User: The target is a carrier domain-containing protein from Bacteroidota, and the sequence may be only one domain of it. The binder is a nanobody. Here are the starting sequences.
Target: MDILNLIYESIDEINLDLESGKQIEKREDAILFGANSNLDSMGLVNLITIVEQKIEDITGEFISIADERAMSMEYNPFSDVSSLKKHVEMLLDENKN
Starting nanobody: QVQLVESGGGLVQAGGSLTLSCVASGRTDIILIVGWFRQAPGKEREFVAAILWLLGGTNYADSVKGRFTISRDDAKNTVYLQMNSLKPEETAVYYCAAGPDISGPRSDGAYDYWGQGTQVTVSS

In silico complex, binder last:
Amino acid sequence: MDILNLIYESIDEINLDLESGKQIEKREDAILFGANSNLDSMGLVNLITIVEQKIEDITGEFISIADERAMSMEYNPFSDVSSLKKHVEMLLDENKN
Amino acid sequence: QVQLVESGGGLVQAGGSLTLSCVASGRTDIILIVGWFRQAPGKEREFVAAILWLLGGTNYADSVKGRFTISRDDAKNTVYLQMNSLKPEETAVYYCAAGPDISGPRSDGAYDYWGQGTQVTVSS
């Protein structure tokens, strides 16, 4: 599974509803939430929901991205694309046999 | 600018229950986490519980797990702290806090906005 591409596809979906000047760039250092972010809290929730759905479509298993584990990291997993990718990778690795 | 207003504090007997409310207003679109902290006289402020705004994930201090429940009502921009089986040592001012960064949620330094606090007194 290509996690980075899955996140970029999710960004494409939310960008359909955003004004052209407020769209999220598809690159690893793109800011998702925080200072100078184009997403508000609801926009971030929408992005996370799409990522969760795409993972479930591929794996057949729902994995919550925003549970207690998201709050136990030494970094904010929702701040940028690379941080979200790292968090998703960690969650998927925990589910492997 | 986020404003947080706590309510629901008061006097309760040991073993009793109390529900605190925290109403958020202003720039609630920048909030991602809400936490509860408490400060007893002569002690440092300590973490109680946190919840991810709109997302629902929770985190509890070990001392309150199983007795306290943090929850939310998104339509009212309100976070609740249900406190059961209260102990006299839980007498404190309880503060609601909020911010955009979910890293380090047990540290009061992680939160940008604070309410004025509500007094909870647990009699023995």
What does the site look like?

Reply: It is a mostly greasy surface with a polar rim. The target's Leu44, Val45, Ile48, Ala66, Met71 and Phe78 supply the nonpolar part, while its Asp40, Ser41, Glu68 and Asn76 add charge or polarity. In the starting model, CDR1 reaches Ser41, CDR2 covers much of the greasy patch, and CDR3 meets the stretch from Ala70 to Phe78. Every structure and every ranking here is computed from modelled complexes, not measured.

User: The first candidate combines Asp29Asn and Leu32Ser in CDR1, Gly57Ile in CDR2 and Gly104Asn in CDR3. How does it compare with the start?

Reply: It ranks far worse, so the start remains the incumbent. There, Asp29 makes backbone hydrogen bonds to the target's Ser41, and Leu32 rests against its Phe33, Leu44 and Phe78; both glycines make only marginal contact. The new model is too uncertain to read contacts from. Losing Leu32's nonpolar side chain may contribute, but the four substitutions can't be separated.

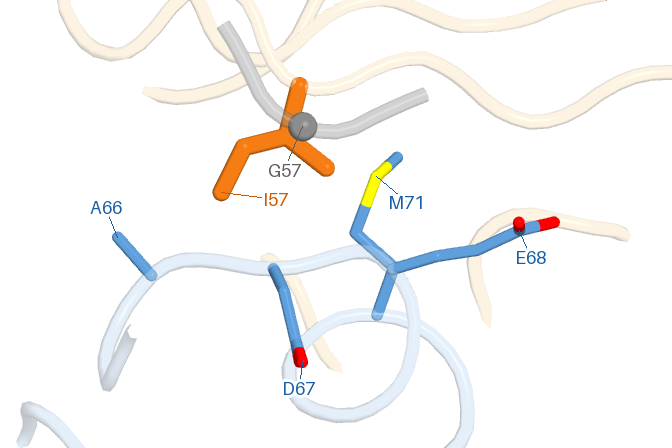
Gly57Ile, with the old side chain in gray, the new one in orange and the target's Ala66, Asp67, Glu68 and Met71 in blue. Only one of the repeated predictions is pictured each time, with dashes for its possible hydrogen bonds; the text follows the consensus of the predictions, so the two can differ.

User: What about Gly57His alone?

Reply: This candidate is disfavored by the calculation, and the incumbent stays. Histidine does gain contacts: its side chain hydrogen-bonds to the backbone of the target's Ala66 and lies against Ala66 and Asp67. Elsewhere, though, Ile31 loses its backbone bond to the target's Ser41, Leu32 leaves Phe78, and Leu52 leaves Ala66. The added bulk probably disturbs neighbors that were already well placed.

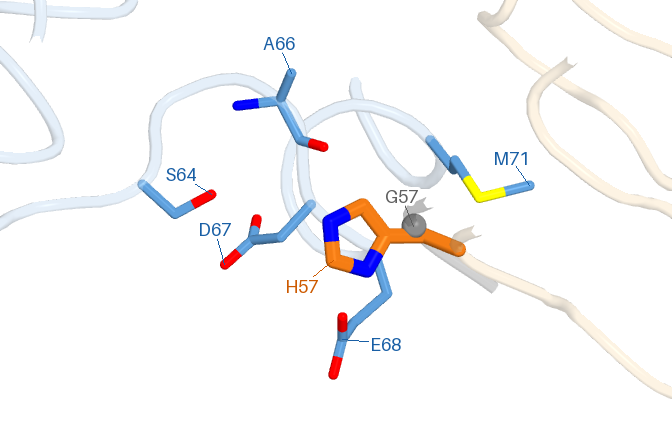
Gly57His beside the target's Ser64, Ala66, Asp67, Glu68 and Met71.

User: Next is Ile102Leu, in CDR3.

Reply: That one ranks better and becomes the new incumbent. Ile102 sits against the target's Ala70, Pro77 and Phe78. Leu102 keeps Pro77 and Phe78, gives up Ala70, and picks up Met71 and Asn76. Both side chains are nonpolar and equal in size, so the likely benefit is leucine's different shape, which reaches a slightly different set of neighbors.

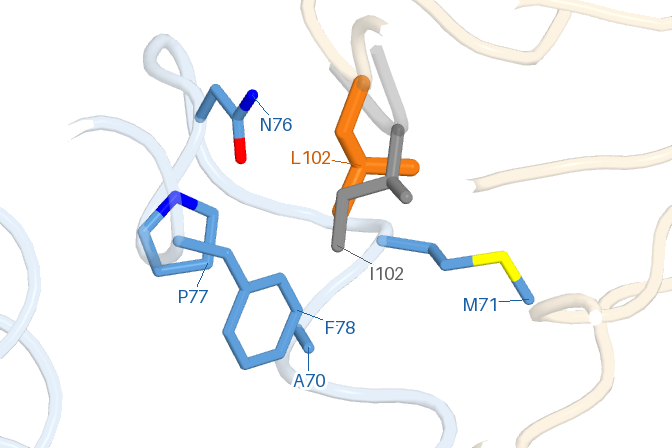
Ile102Leu near the target's Ala70, Met71, Asn76, Pro77 and Phe78.

User: Keeping Leu102, how does Ile30Asp in CDR1 do?

Reply: It is expected to be a weaker binder than the incumbent, so it is set aside. Residue 30 only grazes the target's Phe33 and Ser41, before and after. The notable change is next door, where the binder's Asp29 now lies close to the target's Asp40, two like charges. Adding another negative charge in this area is a plausible cost.

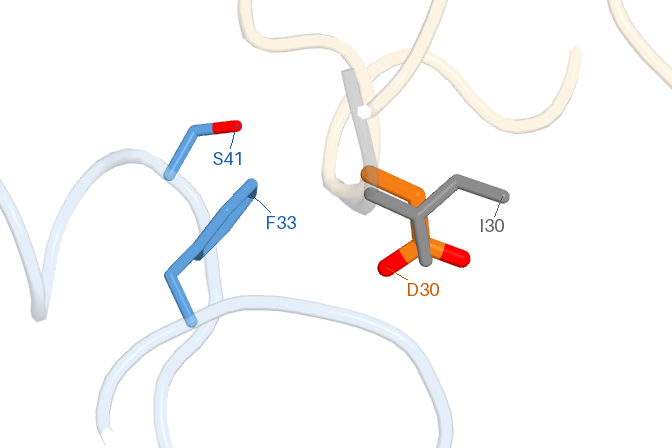
Ile30Asp with the target's Phe33 and Ser41.

User: And Leu55Thr, in CDR2?

Reply: Predicted affinity is much lower, and the incumbent holds. Leu55 touches five nonpolar target residues: Leu44, Val45, Ile48, Ala66 and Phe78. Threonine keeps only Ala66, adding a side-chain hydrogen bond to that residue's backbone. One polar contact probably can't repay so much lost greasy surface.

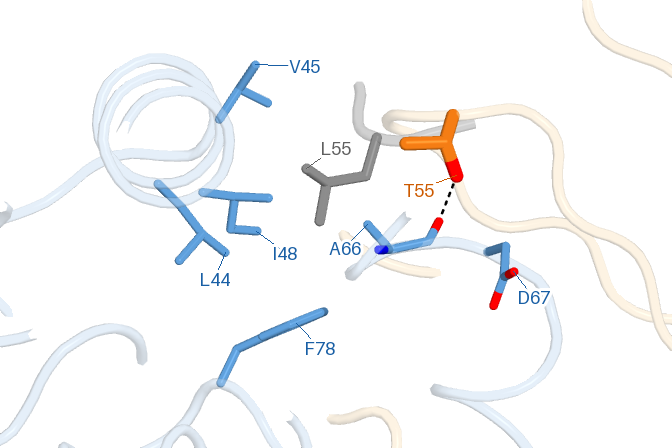
Leu55Thr facing the target's Leu44, Val45, Ile48, Ala66, Asp67 and Phe78.

User: Gly57 again, this time as Gly57Ser. Is a small side chain tolerated?

Reply: Not according to the model: the substitution is predicted to diminish binding, and Gly57 is kept. In the incumbent, Gly57 shares a backbone-to-backbone hydrogen bond with the target's Ala66. Serine bonds to the same backbone through its side chain and also touches Asp67, but Leu55 loses Leu44 and Phe78. A polar gain at the edge seems to come at the expense of nonpolar contact.

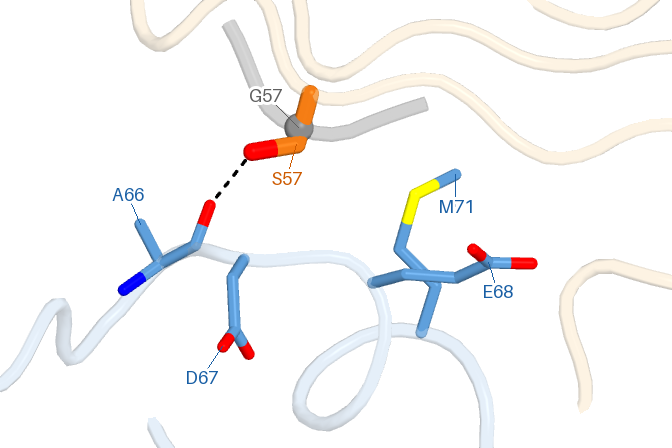
Gly57Ser near the target's Ala66, Asp67, Glu68 and Met71.

User: The next candidate carries Leu54Gln, Leu55Ala and Gly56Asp in CDR2, plus Ser103Thr in CDR3.

Reply: It falls far below the incumbent in the ranking. Leu54 had been seated against the target's Ser41, Met42 and Val45; glutamine makes only slight contact there. Ala55 likewise keeps just a trace of Leu55's contacts. Thr103 gains a side-chain bond to the backbone of Asn76. Reduced nonpolar contact at 54 and 55 fits the drop, though no single substitution can be blamed.

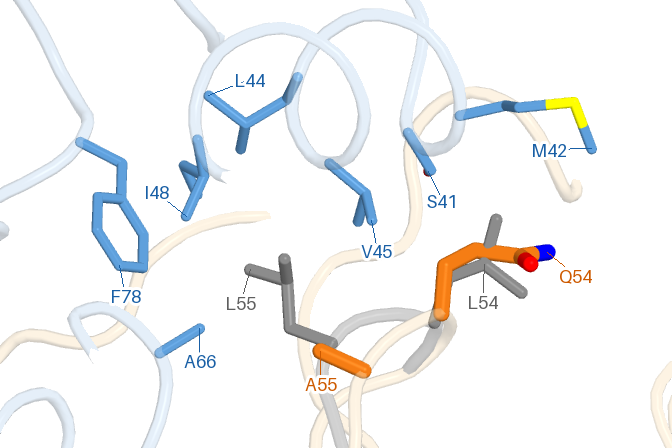
Leu54Gln and Leu55Ala with the target's Ser41, Met42, Leu44, Val45, Ile48, Ala66 and Phe78.

User: Then Ile30Leu, Leu52Val, Leu54Asp and Pro100Tyr together, spanning all three loops?

Reply: The calculation strongly disfavors this set, and the incumbent is unchanged. Leu52 had covered the target's Ala66 and Met71, and Leu54 its Ser41, Met42 and Val45. The new complex isn't modelled reliably enough to show what replaces them. A charged aspartate in place of a greasy leucine is a likely problem, but it isn't tested alone here.

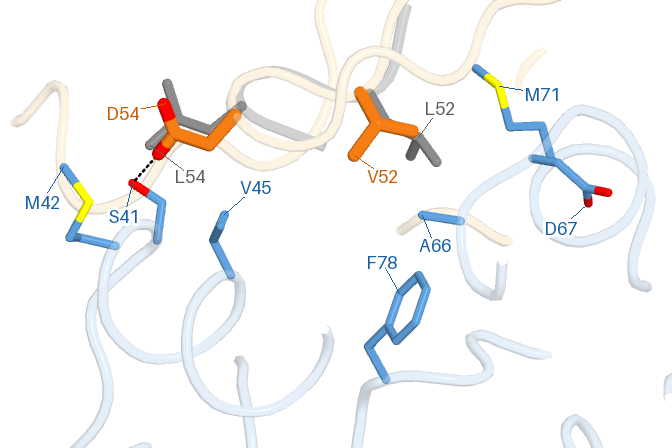
Leu52Val and Leu54Asp beside the target's Ser41, Met42, Val45, Ala66, Asp67, Met71 and Phe78.

User: How about Asp29Ser, Leu54Arg, Asp101Asn and Ala110Leu?

Reply: This candidate ranks worse, so nothing is carried forward. Ser29 keeps one of Asp29's two backbone bonds to the target's Ser41, and Ile31 loses its own. Arg54 still lies on Met42 and Val45 but leaves Ser41. Asn101 preserves the bond to the target's Asn76, and residue 110 has no steady contact either way. Weaker anchoring at Ser41 may matter; the combination hides which change does the harm.

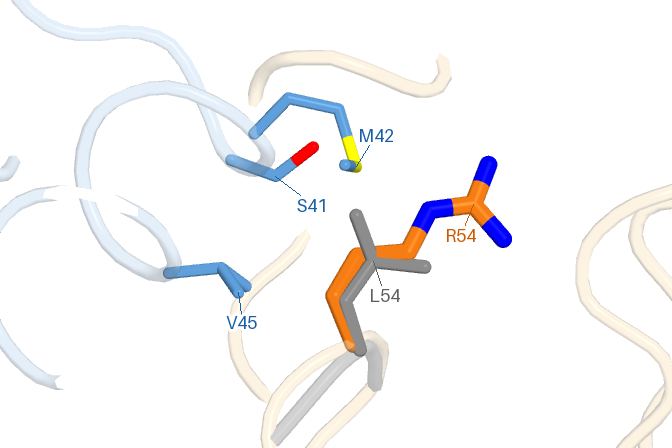
Leu54Arg and the target's Ser41, Met42 and Val45.

User: Now Asp29Asn and Ile30Val in CDR1, with Ala50Gly and Asn59Tyr in CDR2.

Reply: Binding is predicted to drop sharply, and the incumbent remains. The contacts don't explain why. Asn29 keeps the backbone bonds to the target's Ser41 and even adds contact with Asp40, Tyr59 still lies on Met71 as Asn59 did, and residues 30 and 50 stay peripheral.

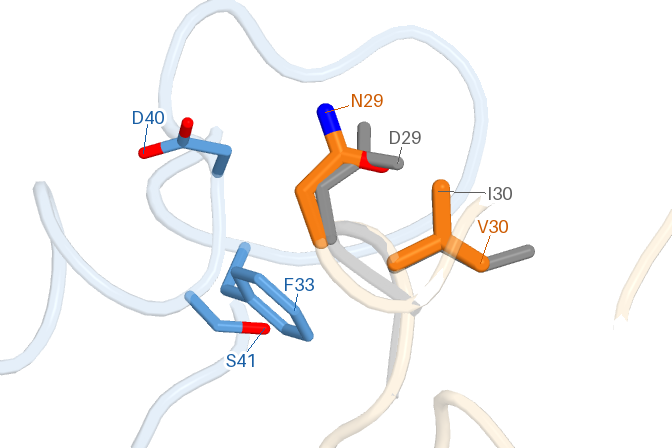
Asp29Asn and Ile30Val near the target's Phe33, Asp40 and Ser41.

User: And Asp29Asn, Ile30Ser, Gly57Ile and Pro100Gln?

Reply: Again a much weaker binder is expected, and the incumbent stands. Asn29 holds its place at the target's Ser41, while residues 30 and 100 remain marginal. Ile57 spreads over Ala66, Asp67 and Glu68, but Leu52 loses Ala66, and Leu55 loses Leu44 and Phe78. Bulk at 57 may be crowding the leucines, although three other substitutions came with it.

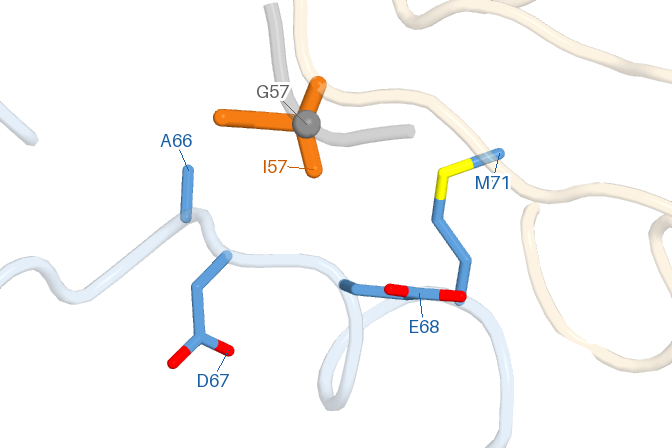
Gly57Ile with the target's Ala66, Asp67, Glu68 and Met71.

User: Next, Asp29Tyr, Ile30Val, Ala50Leu and Thr58Arg.

Reply: The group ranks far worse than the incumbent. On paper it gains contact: Tyr29 reaches the target's Asp40 while keeping the backbone bonds to Ser41, Leu50 now meets Met71, and Asn59 bonds to Glu68. The one listed loss is Leu55's contact with Leu44, which seems too little to account for so large a fall.

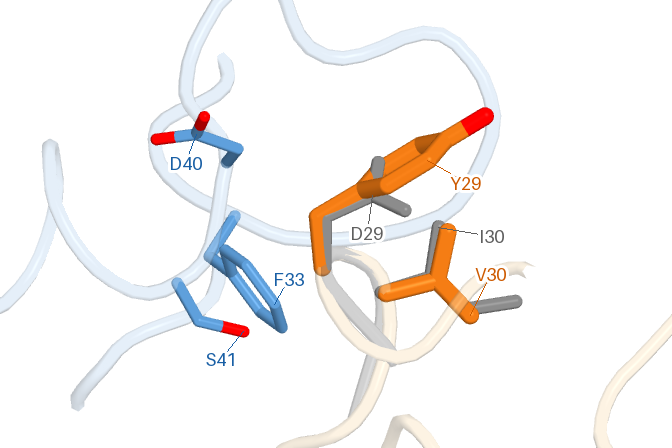
Asp29Tyr and Ile30Val beside the target's Phe33, Asp40 and Ser41.

User: Leu54Arg appeared earlier in a group. What happens when it is made alone?

Reply: It comes out about level with the incumbent, so Leu54 is retained. Arg54 keeps the target's Ser41 but leaves Met42 and Val45, and the backbone bonds from Asp29 and Ile31 to Ser41 disappear. Those losses would suggest a penalty, and the contacts don't show what offsets them.

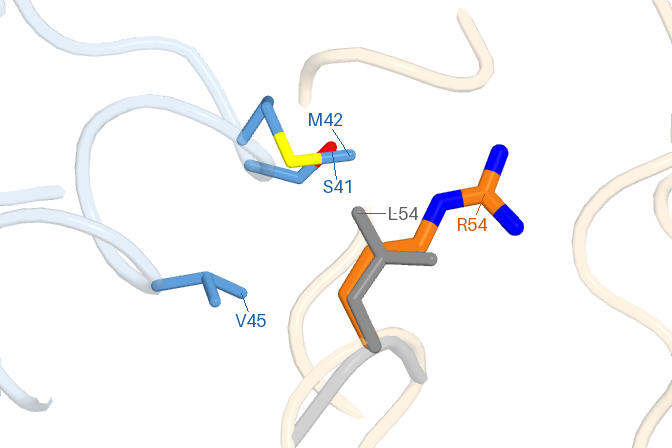
Leu54Arg, made alone, near the target's Ser41, Met42 and Val45.

User: What of Asp29Tyr, Leu32Phe, Leu102Phe and Pro105Ala?

Reply: Predicted affinity is far lower, and the incumbent is kept. Its Leu32 touches the target's Phe33 and Phe78, Leu102 spans Met71 to Phe78, and Pro105 covers Met71. The replacement model is not dependable enough to trace these contacts. The larger phenylalanines may fit poorly, but that is only one possibility among four changes.

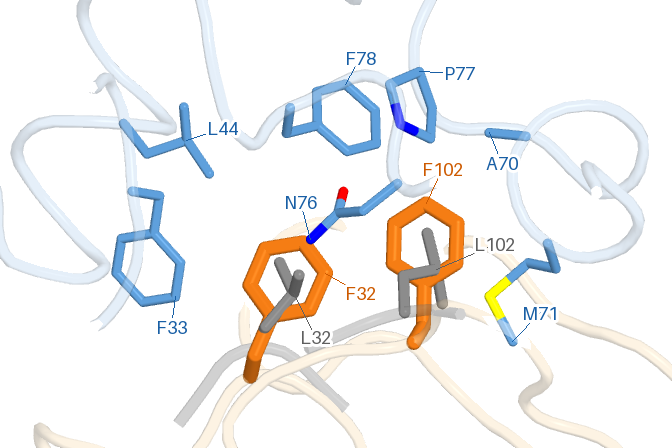
Leu32Phe and Leu102Phe with the target's Phe33, Leu44, Ala70, Met71, Asn76, Pro77 and Phe78.

User: And Asp29Thr, Leu52Tyr, Leu55Gln and Asn59Leu?

Reply: This one also ranks far below the incumbent. The original Leu52 and Leu55 together cover much of the target's greasy patch, and Asn59 lies on Met71. The new arrangement can't be placed with confidence. Polar glutamine is a poor match for Leu55's nonpolar surroundings, which may be part of the trouble.

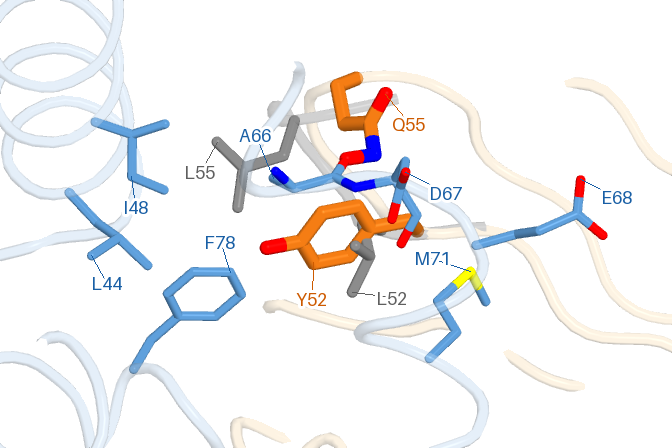
Leu52Tyr and Leu55Gln facing the target's Leu44, Ile48, Ala66, Asp67, Glu68, Met71 and Phe78.

User: Now Ile30Ser, Ile31Leu and Ile33Val in CDR1, with Pro105Tyr in CDR3.

Reply: The set is predicted to boost binding and becomes the new incumbent. Leu31 keeps the backbone bond to the target's Ser41, and residues 30 and 33 have little contact in either version. Tyr105 stays against Met71, as Pro105 did, and adds a side-chain hydrogen bond to its backbone. Leu52 also gains Phe78. Tyrosine's mix of aromatic surface and polar group probably helps, but the four changes share the credit.

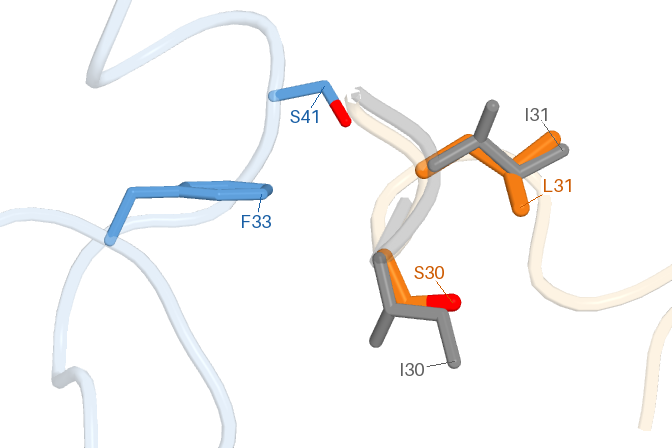
Ile30Ser and Ile31Leu near the target's Phe33 and Ser41.

User: With those changes in place, what does Gly57Trp do?

Reply: It ranks far worse, leaving Gly57 in place. Trp57 bonds through its side chain to the backbone of the target's Ala66 and covers Ala66 and Asp67. Meanwhile Leu52 loses Phe78, and Leu55 loses Leu44 and Ile48. Such a large side chain probably displaces the leucines beside it.

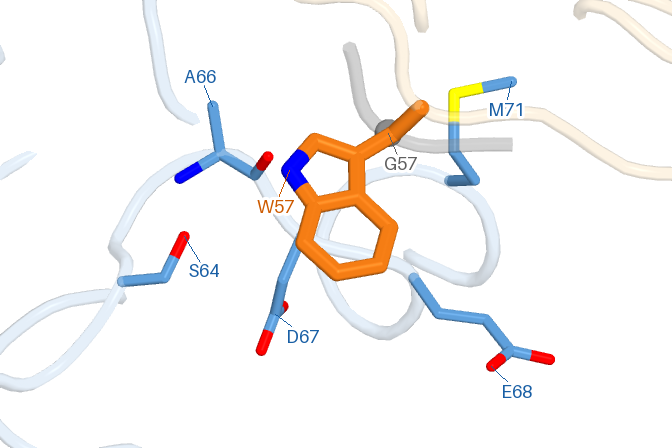
Gly57Trp with the target's Ser64, Ala66, Asp67, Glu68 and Met71.

User: Which design is best overall, and what does this target want from a binder?

Reply: The best is the incumbent with Ile30Ser, Ile31Leu, Ile33Val, Ile102Leu and Pro105Tyr, which ranks far better than the start.
Final nanobody: QVQLVESGGGLVQAGGSLTLSCVASGRTDSLLVVGWFRQAPGKEREFVAAILWLLGGTNYADSVKGRFTISRDDAKNTVYLQMNSLKPEETAVYYCAAGPDLSGYRSDGAYDYWGQGTQVTVSS

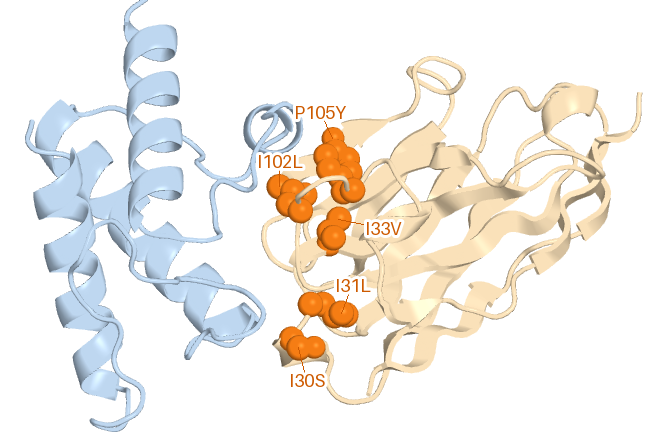
The whole final complex, with the target in pale blue, the nanobody in pale orange and the side chains changed from the start as orange spheres.

The predictions favor nonpolar side chains at the center. Leu55 has the clearest case: threonine alone is costly, and the groups containing alanine or glutamine also fail. Leu32 and Leu52 fill neighboring greasy contacts, but their replacements were only tried in groups. Leu54 fits too, yet arginine alone is nearly neutral there, so that position is more forgiving than its contacts suggest.

At 102, leucine is preferred to isoleucine in a direct comparison. At 105, tyrosine suits Met71 by combining aromatic contact with a hydrogen bond, though it arrived alongside three other changes.

Gly57 is best left bare: serine, histidine and tryptophan each rank worse alone, despite gaining contacts of their own. Near the target's Asp40, avoid adding negative charge at position 30. Serine there appears in both a favored and a disfavored group, so its own effect is unsettled. Asp29 supports the backbone bonds to Ser41, but it sits close to Asp40, and its replacements were never isolated.

The broader lesson is to protect the leucine contacts first. In these predictions, a new hydrogen bond at the edge doesn't reliably make up for losing them.